# Side-chain choices in a minibinder against bacterial acylphosphatase

The target is a bacterial acylphosphatase: MERIRCTVHGRVQGVGFRYWTQKKATSLGLSGWVKNCSDGTVQLEATGLEEQLSDLVEALNEGPLFSKVTQVDCKRLQSSGATENEFLIND

The starting binder is: SPKIKKEIKEKAEKLLSEGDYSEYVQDNVREQAGFIVKNFIDNIEELKEFIEEAKKLLKKVKKEEESEEVEDEKIIAELVLPILKELLKKLQ

Co-folded model of the target and the binder:
Amino acid sequence: MERIRCTVHGRVQGVGFRYWTQKKATSLGLSGWVKNCSDGTVQLEATGLEEQLSDLVEALNEGPLFSKVTQVDCKRLQSSGATENEFLIND
Amino acid sequence: SPKIKKEIKEKAEKLLSEGDYSEYVQDNVREQAGFIVKNFIDNIEELKEFIEEAKKLLKKVKKEEESEEVEDEKIIAELVLPILKELLKKLQ
Repeated sequence: MERIRCTVHGRVQGVGFRYWTQKKATSLGLSGWVKNCSDGTVQLEATGLEEQLSDLVEALNEGPLFSKVTQVDCKRLQSSGATENEFLIND
Repeated sequence: SPKIKKEIKEKAEKLLSEGDYSEYVQDNVREQAGFIVKNFIDNIEELKEFIEEAKKLLKKVKKEEESEEVEDEKIIAELVLPILKELLKKLQ
């Protein structure tokens, strides 16, 4: 099990990005969370197998239809303390 | 404008009531309806540009033979476009 934190830049708020991410991550068997940030970005953390995490990151570079993703910054985290049982939308 | 925001949300709910849409589609459309007023109320030209972009994207997606994943995104776009147009009508 690995954990990543990603920050997604572009036209990514108000285009259904969080719901799209939740659906995608859930279909990949990932747990974690996604939220809108006050700086206009979308931030997420995801826990799961490396291949499924890689698939999520690849998908984040495209996003839902009305999004325009300009950059995805991801880093690997130490996964100790991760407790989510599903993939959640945080406010 | 709280009145315009309420009217746009009501348009979204009316459109959603006219079909049998998945929870994912409904949640996504409601979120976008909530942001549409915030994003465009003070910039009618940006709204017009986004509507033209949305039309082009929807036309492109309709030409492609569809997986189920793409179908949800197409349905969402087909619901969001009239909501954008409703806001444009109220701002003109």

All structures and outcomes here are computed predictions, and none has been confirmed by experiment.

## Around target F66

The first design changes A to Y at position 77, in binder helix 4, where alanine rests against target F66. It is expected to be a much weaker binder than the start. The tyrosine reaches target L65 as well as F66, but its ring probably needs more room than this close approach allows.

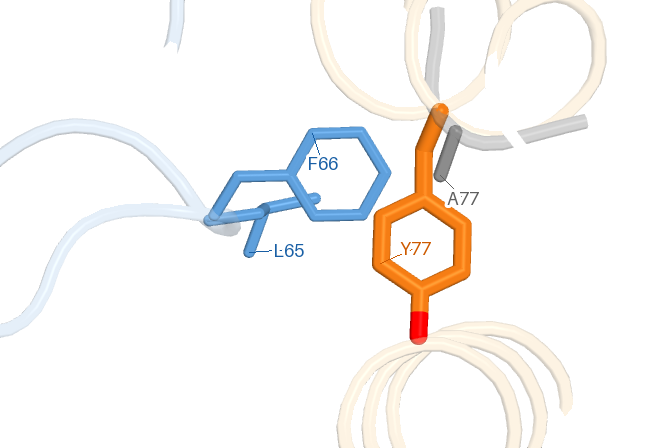
A to Y at position 77 beside target L65 and F66, with the old side chain gray, the new one orange and target residues blue. Dashes in these pictures mark polar contacts in a single prediction; a bond that most other predictions lack is treated as absent in the text.

Binder helix 3 also places an alanine against target F66. Changing it, A to N at position 54, is predicted to be strongly deleterious. Asparagine still meets the ring, but binder F50 and V80 lose contact with it, suggesting that a larger, polar side chain disturbs the surrounding hydrophobic pocket.

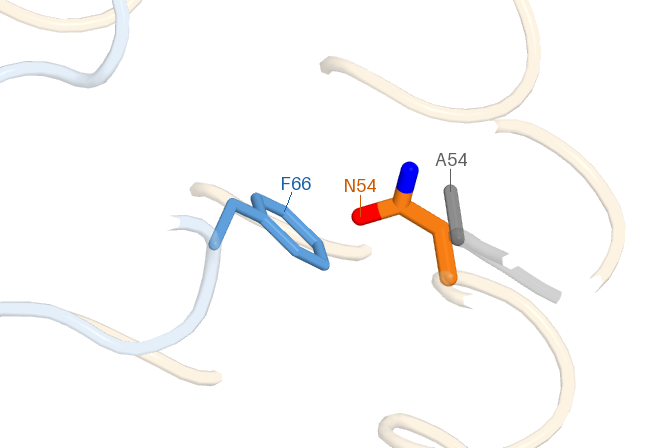
A to N at position 54, next to target F66.

## The target's G14 to Y19 stretch and the charged rim

The next design combines N to S at position 28, E to Y at position 53 and E to T at position 69. Binder N28 hydrogen-bonds to the target G16 backbone, while E53 forms salt bridges with target R11 and K68, and E69 with target K24. The combination is expected to reduce affinity. The replacements only graze the target, and the lost polar pairings may outweigh new contacts from binder E31 to target G14 and binder E73 to the target L65 backbone.

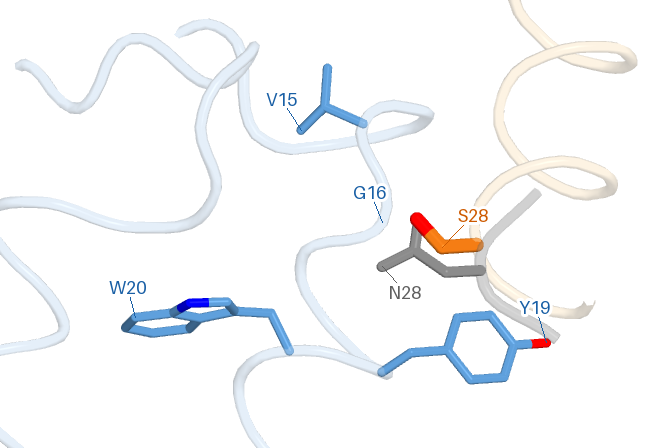
N to S at position 28, with target V15, G16, Y19 and W20.

Binder E31 pairs with target R18 and lies against Y19, binder F35 covers target G14, and binder L57 meets target L65 and F66. Substituting E to H at position 31, F to I at position 35 and L to E at position 57 is computed to be highly unfavorable. No reliable binding arrangement emerges. Losing a salt bridge and putting a charge against a hydrophobic patch are both plausible causes.

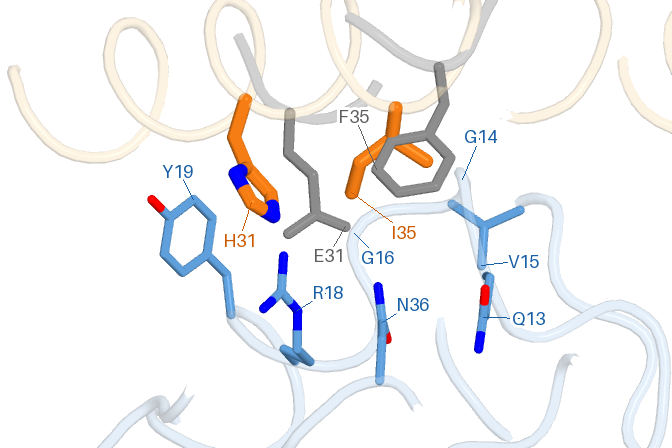
E to H at position 31 and F to I at position 35, near target G14, R18 and Y19.

Another design makes E to F at position 31, F to E at position 50 and L to I at position 57. Here the original glutamate meets target R18 and Y19, the phenylalanine R11 and F66, and the leucine L65 and F66. A far weaker binder is expected, and its placement is uncertain. The swap may leave target R18 without its countercharge and F66 without an aromatic neighbor.

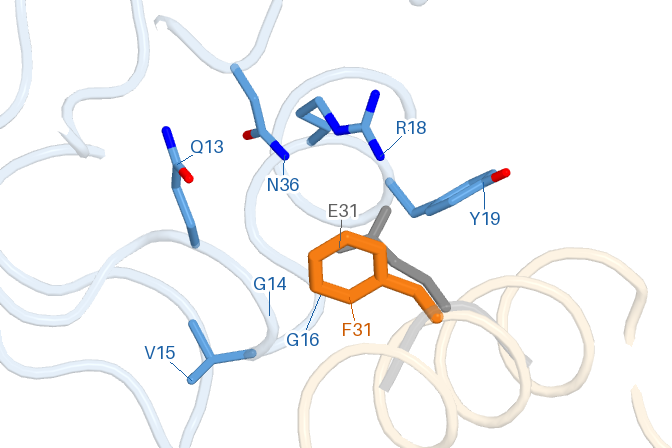
E to F at position 31, laid onto the earlier design's pose near target G14, R18 and Y19.

Along binder helix 2, D27 touches target Y19, Q32 contacts target V15 and hydrogen-bonds to its backbone, and N39 brushes target Q13. Together, D to F at position 27, Q to Y at position 32 and N to L at position 39 are expected to reduce affinity sharply. The complex is too uncertain to read contacts from, though the added rings could crowd the helix away from the target.

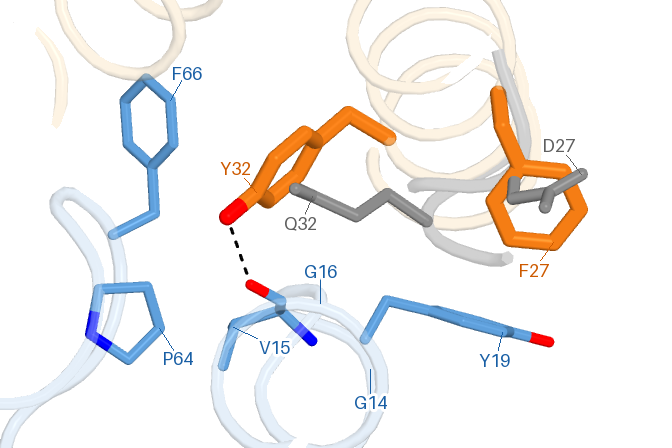
Q to Y at position 32 and D to F at position 27, with target V15, Y19 and F66.

A single substitution, D to N at position 27, removes the charge from the side chain lying against target Y19. This is predicted to be beneficial, and the design replaces the start as the running best. Asparagine keeps that contact, and a neutral amide may sit more comfortably beside the ring. Elsewhere, binder E31 gains target G14, binder E68 pairs with target K23, and binder Q32 trades its backbone hydrogen bond for contact with target F66. Binder V61 lets go of target L65.

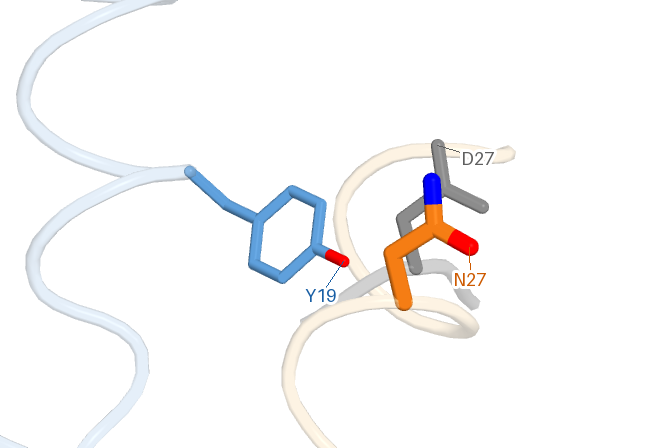
D to N at position 27, beside target Y19.

## The target helix and the neighboring loops

With binder N27 carried forward, the next design adds Y to F at position 24, E to K at position 69 and A to G at position 77. The tyrosine lies across target Y19, W20 and K23, the glutamate bonds to target W20 and K24, and the alanine touches target F66. The set is computed to be very unfavorable. Phenylalanine retains only target K23, lysine finds no lasting partner, and glycine hardly reaches the target. Charge repulsion and looser packing could each contribute.

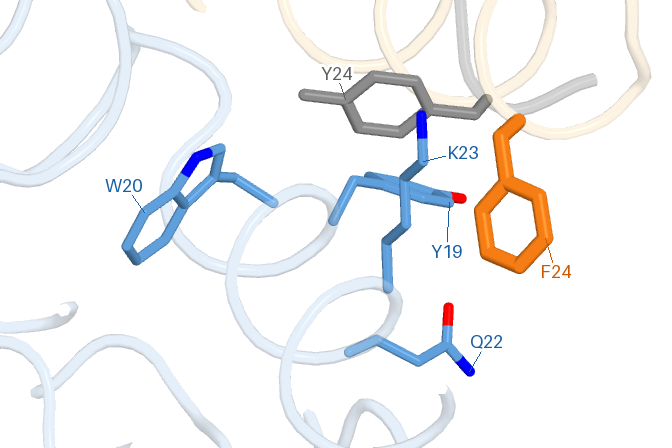
Y to F at position 24, with target Y19, W20, Q22 and K23.

Changing N to W at position 27 replaces the amide against target Y19 with a large ring system. The design is expected to be a much weaker binder. Tryptophan still touches Y19, but binder E31 loses target G14 and its hydrogen bond to the G16 backbone, and binder Q32 loses target F66. Despite new contacts at target P64 and L65, the bulk seems to unseat helix 2.

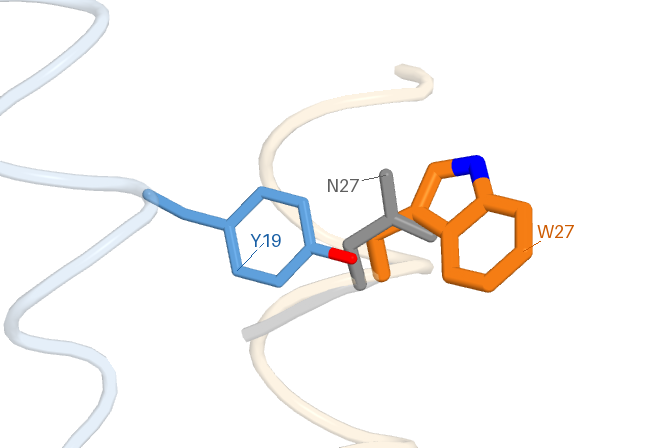
N to W at position 27, beside target Y19.

In binder helix 4, V80 presses against target F66. Shortening it, V to A at position 80, is predicted to be severely deleterious. No dependable complex remains, which suggests that valine's branched side chain supplies a necessary part of the pocket around the ring.

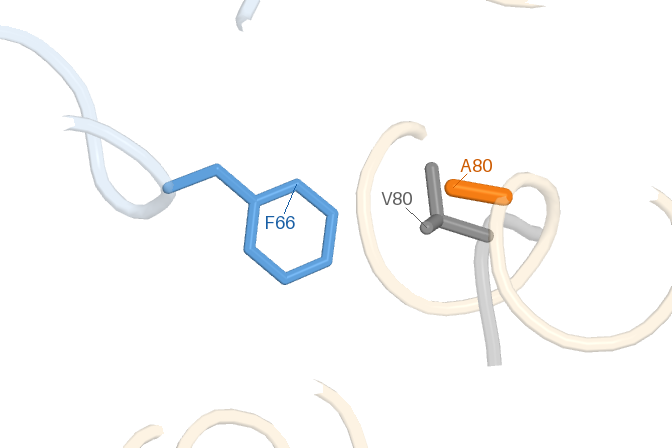
V to A at position 80, next to target F66.

Next come E to W at position 31, F to Y at position 35 and I to L at position 76. The glutamate engages target G14, G16, R18 and Y19, the phenylalanine target G14, and the isoleucine target F66. These substitutions are expected to reduce affinity greatly, and the binder has no well-defined position. Tryptophan is the most drastic chemical change, but its effect cannot be separated from the others.

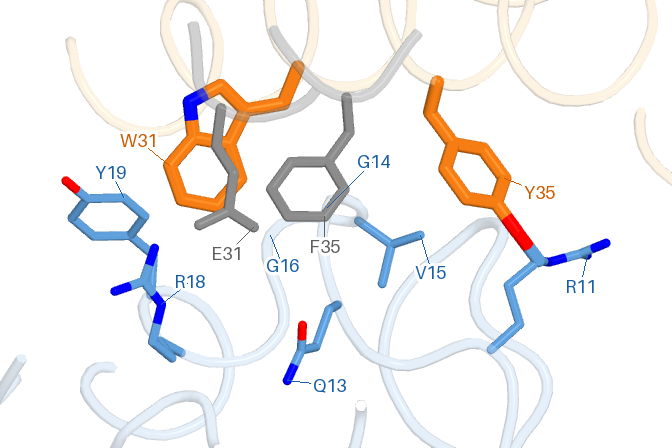
E to W at position 31 and F to Y at position 35, near target R11, G14, R18 and Y19.

In the running best, binder N28 only skims target V15, G16 and Y19. Binder F50 meets target R11 and F66, and binder E53 pairs with target R11 and K68. Substituting N to Y at position 28, F to W at position 50 and E to S at position 53 is computed to be strongly unfavorable. The binding mode is unresolved, so crowding and lost charge pairing remain guesses.

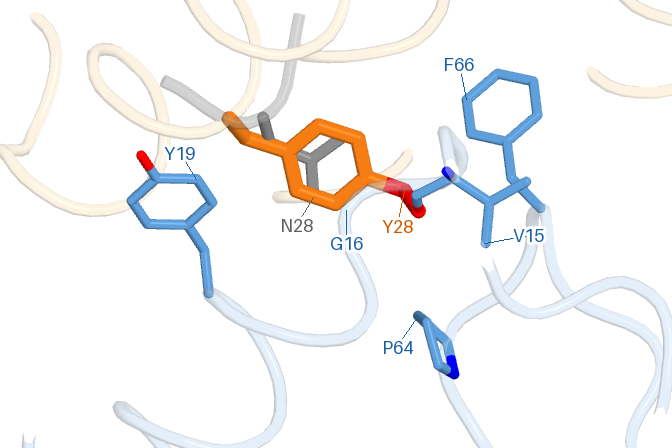
N to Y at position 28, with target V15, G16, Y19, P64 and F66.

On its own, N to D at position 28 keeps the shape of that light contact with target V15, G16 and Y19 while adding a charge. It is predicted to be highly deleterious. Aspartate settles against target Y19 and binder V61 regains target L65, but binder E31 loses target G14 and G16, and binder Q32 loses target F66. A carboxylate here may be costly to desolvate and may repel E31, one helical turn away.

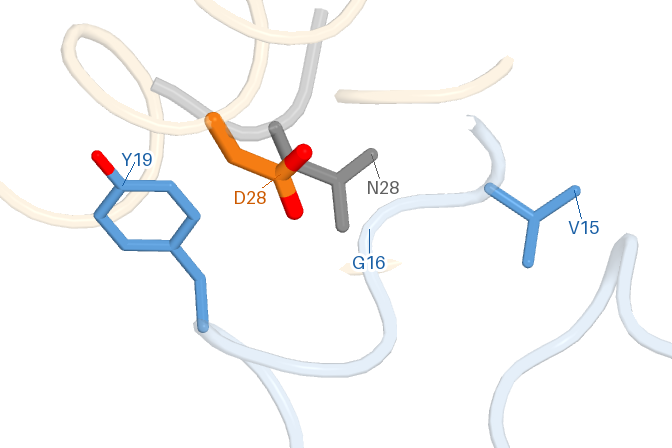
N to D at position 28, facing target V15, G16 and Y19.

The following design has E to P at position 31, F to D at position 50 and E to R at position 73. Binder E31 spans target G14, G16, R18 and Y19, binder F50 touches target R11 and F66, and binder E73 contacts target L65, including a backbone hydrogen bond. This is expected to be a far weaker binder. It docks in no convincing way. Proline could distort helix 2, and aspartate is a poor stand-in for a hydrophobic ring.

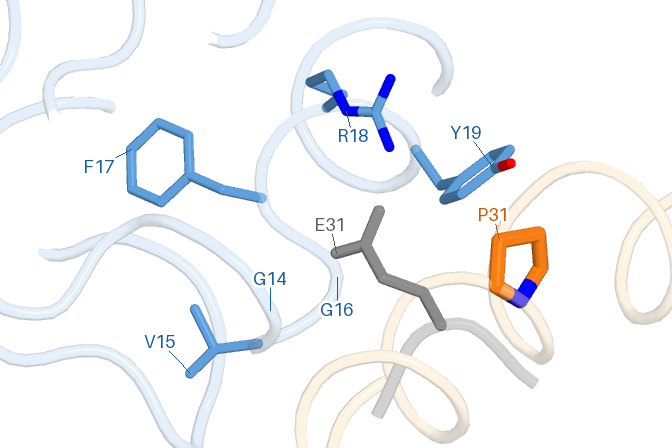
E to P at position 31, laid onto the earlier design's pose beside target G14 through Y19.

Binder Q32 sits between target V15 and F66, with binder F50 against target R11 and F66 and binder E73 against target L65. Combining Q to R at position 32, F to Y at position 50 and E to R at position 73 is expected to reduce affinity steeply. No trustworthy contacts can be assigned, although extra arginines seem ill suited to a target surface already rich in positive charge.

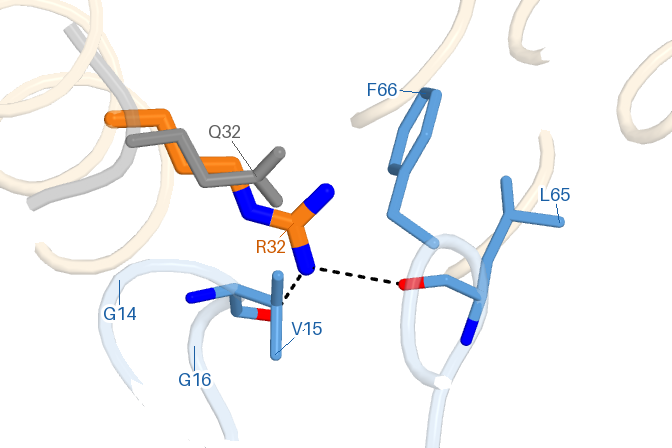
Q to R at position 32, with target V15, L65 and F66.

Another design brings N to V at position 28, N to D at position 43 and L to K at position 79. Binder N28 lightly touches target V15, G16 and Y19, while binder N43, in a loop, and L79, in helix 4, have no consistent target contact. The set is expected to enhance affinity and becomes the running best. Valine fits against target G16 and Y19, and the other replacements stay out of contact. Compact nonpolar packing is the likeliest explanation, though valine is not tested alone.

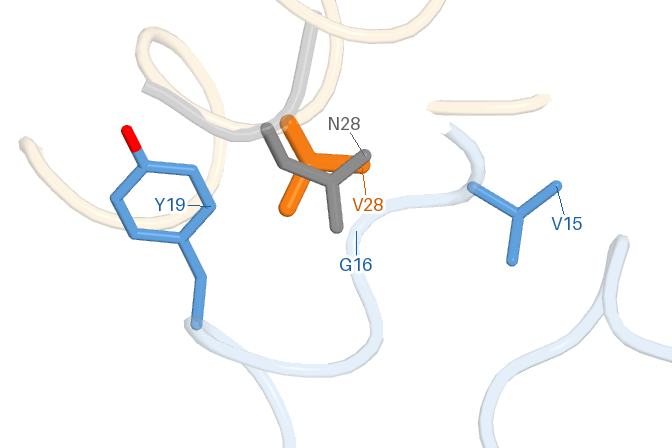
N to V at position 28, facing target V15, G16 and Y19.

## Target F66, V15 and R11

On this background, V to Y at position 80 enlarges a side chain that borders target F66. The result is computed to be very unfavorable. Tyrosine keeps that contact, but binder E68, E69 and E73 lose interactions with target K23, W20 and L65, respectively. The ring probably levers helix 4 out of place. Taken with the alanine design, this suggests a narrow size tolerance.

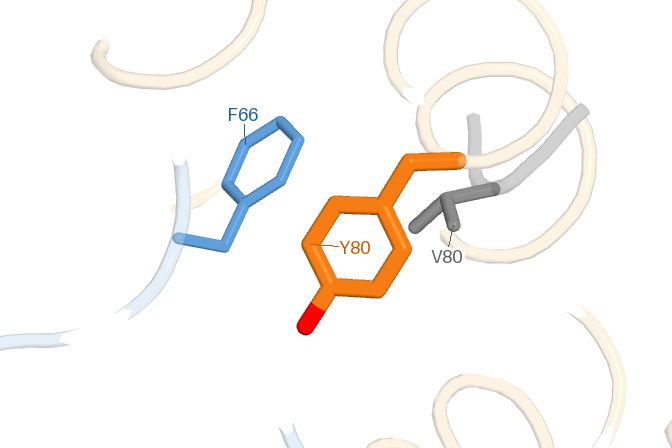
V to Y at position 80, next to target F66.

In binder helix 3, F50 now contacts target F66, E53 pairs with target R11 and K68, and L57 meets target L65 and F66. Making F to W at position 50, E to D at position 53 and L to Y at position 57 is predicted to be strongly deleterious. Tryptophan spreads over target R11, V15 and F66, and binder E46 picks up R11. However, the shorter acid disengages, tyrosine keeps only target L65, and helix 4 loses interactions with target K23, W20 and L65. The local gains apparently cannot offset these losses.

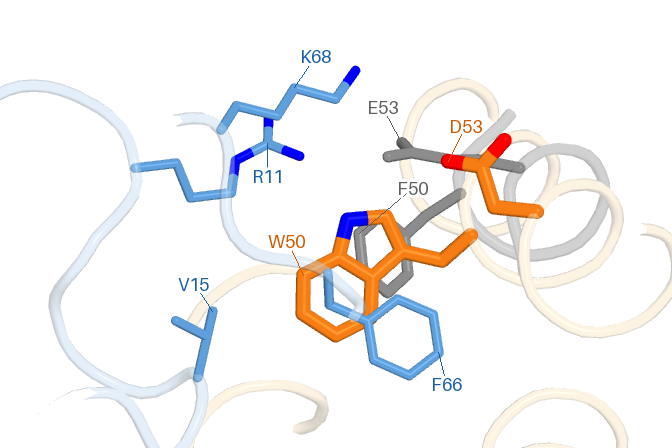
F to W at position 50 and E to D at position 53, with target R11, V15, F66 and K68.

The next design makes P to K at position 2, Q to L at position 32 and E to R at position 71. Of the original residues, only the glutamine steadily touches the target, at V15 and F66. The design is expected to be a stronger binder, and all three substitutions are kept. Leucine meets the same partners and plausibly suits their hydrophobic surfaces better. The lysine and arginine remain off the interface, though indirect contributions are possible.

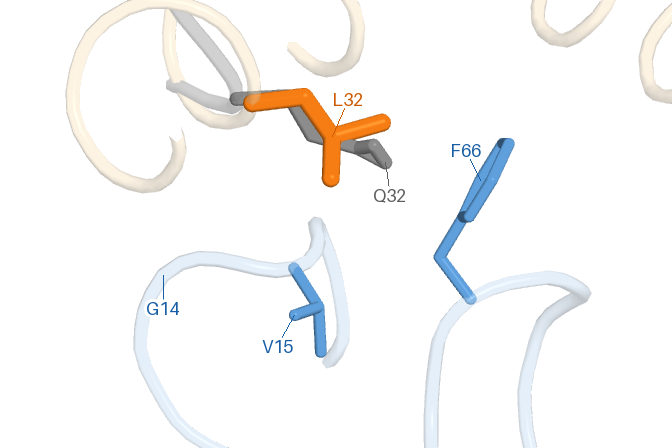
Q to L at position 32, with target G14, V15 and F66.

## The whole interface

That design is the best overall and is expected to be a much stronger binder than the start. It carries K2, N27, V28, L32, D43, R71 and K79.

Its sequence is: SKKIKKEIKEKAEKLLSEGDYSEYVQNVVRELAGFIVKNFIDDIEELKEFIEEAKKLLKKVKKEEESEEVRDEKIIAEKVLPILKELLKKLQ

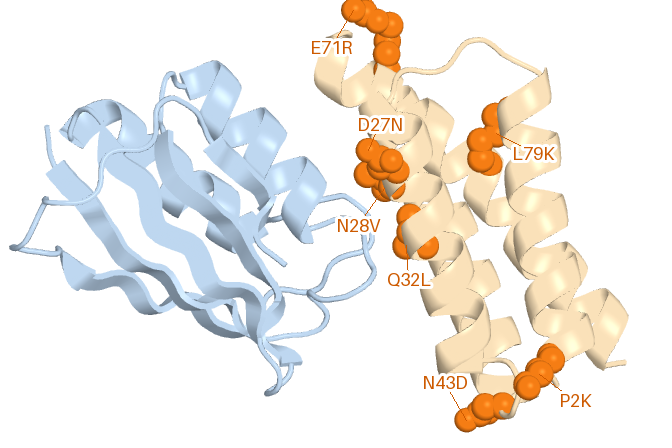
The final complex, with the target pale blue, the binder pale orange and side chains that differ from the start as orange spheres.

The predictions favor a closely fitted hydrophobic pocket around target F66, built from binder L32, F50, A54, L57, I76, A77 and V80. Single substitutions support keeping alanine at positions 54 and 77 and a valine-sized side chain at position 80.

Along the target's G14 to Y19 stretch, they favor a neutral amide at binder position 27 and, less certainly, a compact nonpolar residue at position 28. Binder F35 covers the target loop, while binder E31 hydrogen-bonds to its backbone and pairs with target R18. At the rim, binder Y24 lies across target Y19, W20 and K23, and acids at binder positions 53, 68, 69 and 72 complement target R11, K23 and K24. Support for F35, E31 and the rim comes only from modelled contacts and combined substitutions.

The predictions argue against tryptophan at binder position 27, aspartate at positions 27 and 28, and tyrosine at positions 77 and 80. More tentatively, they disfavor charges in the hydrophobic pocket and new positive residues facing this basic target surface.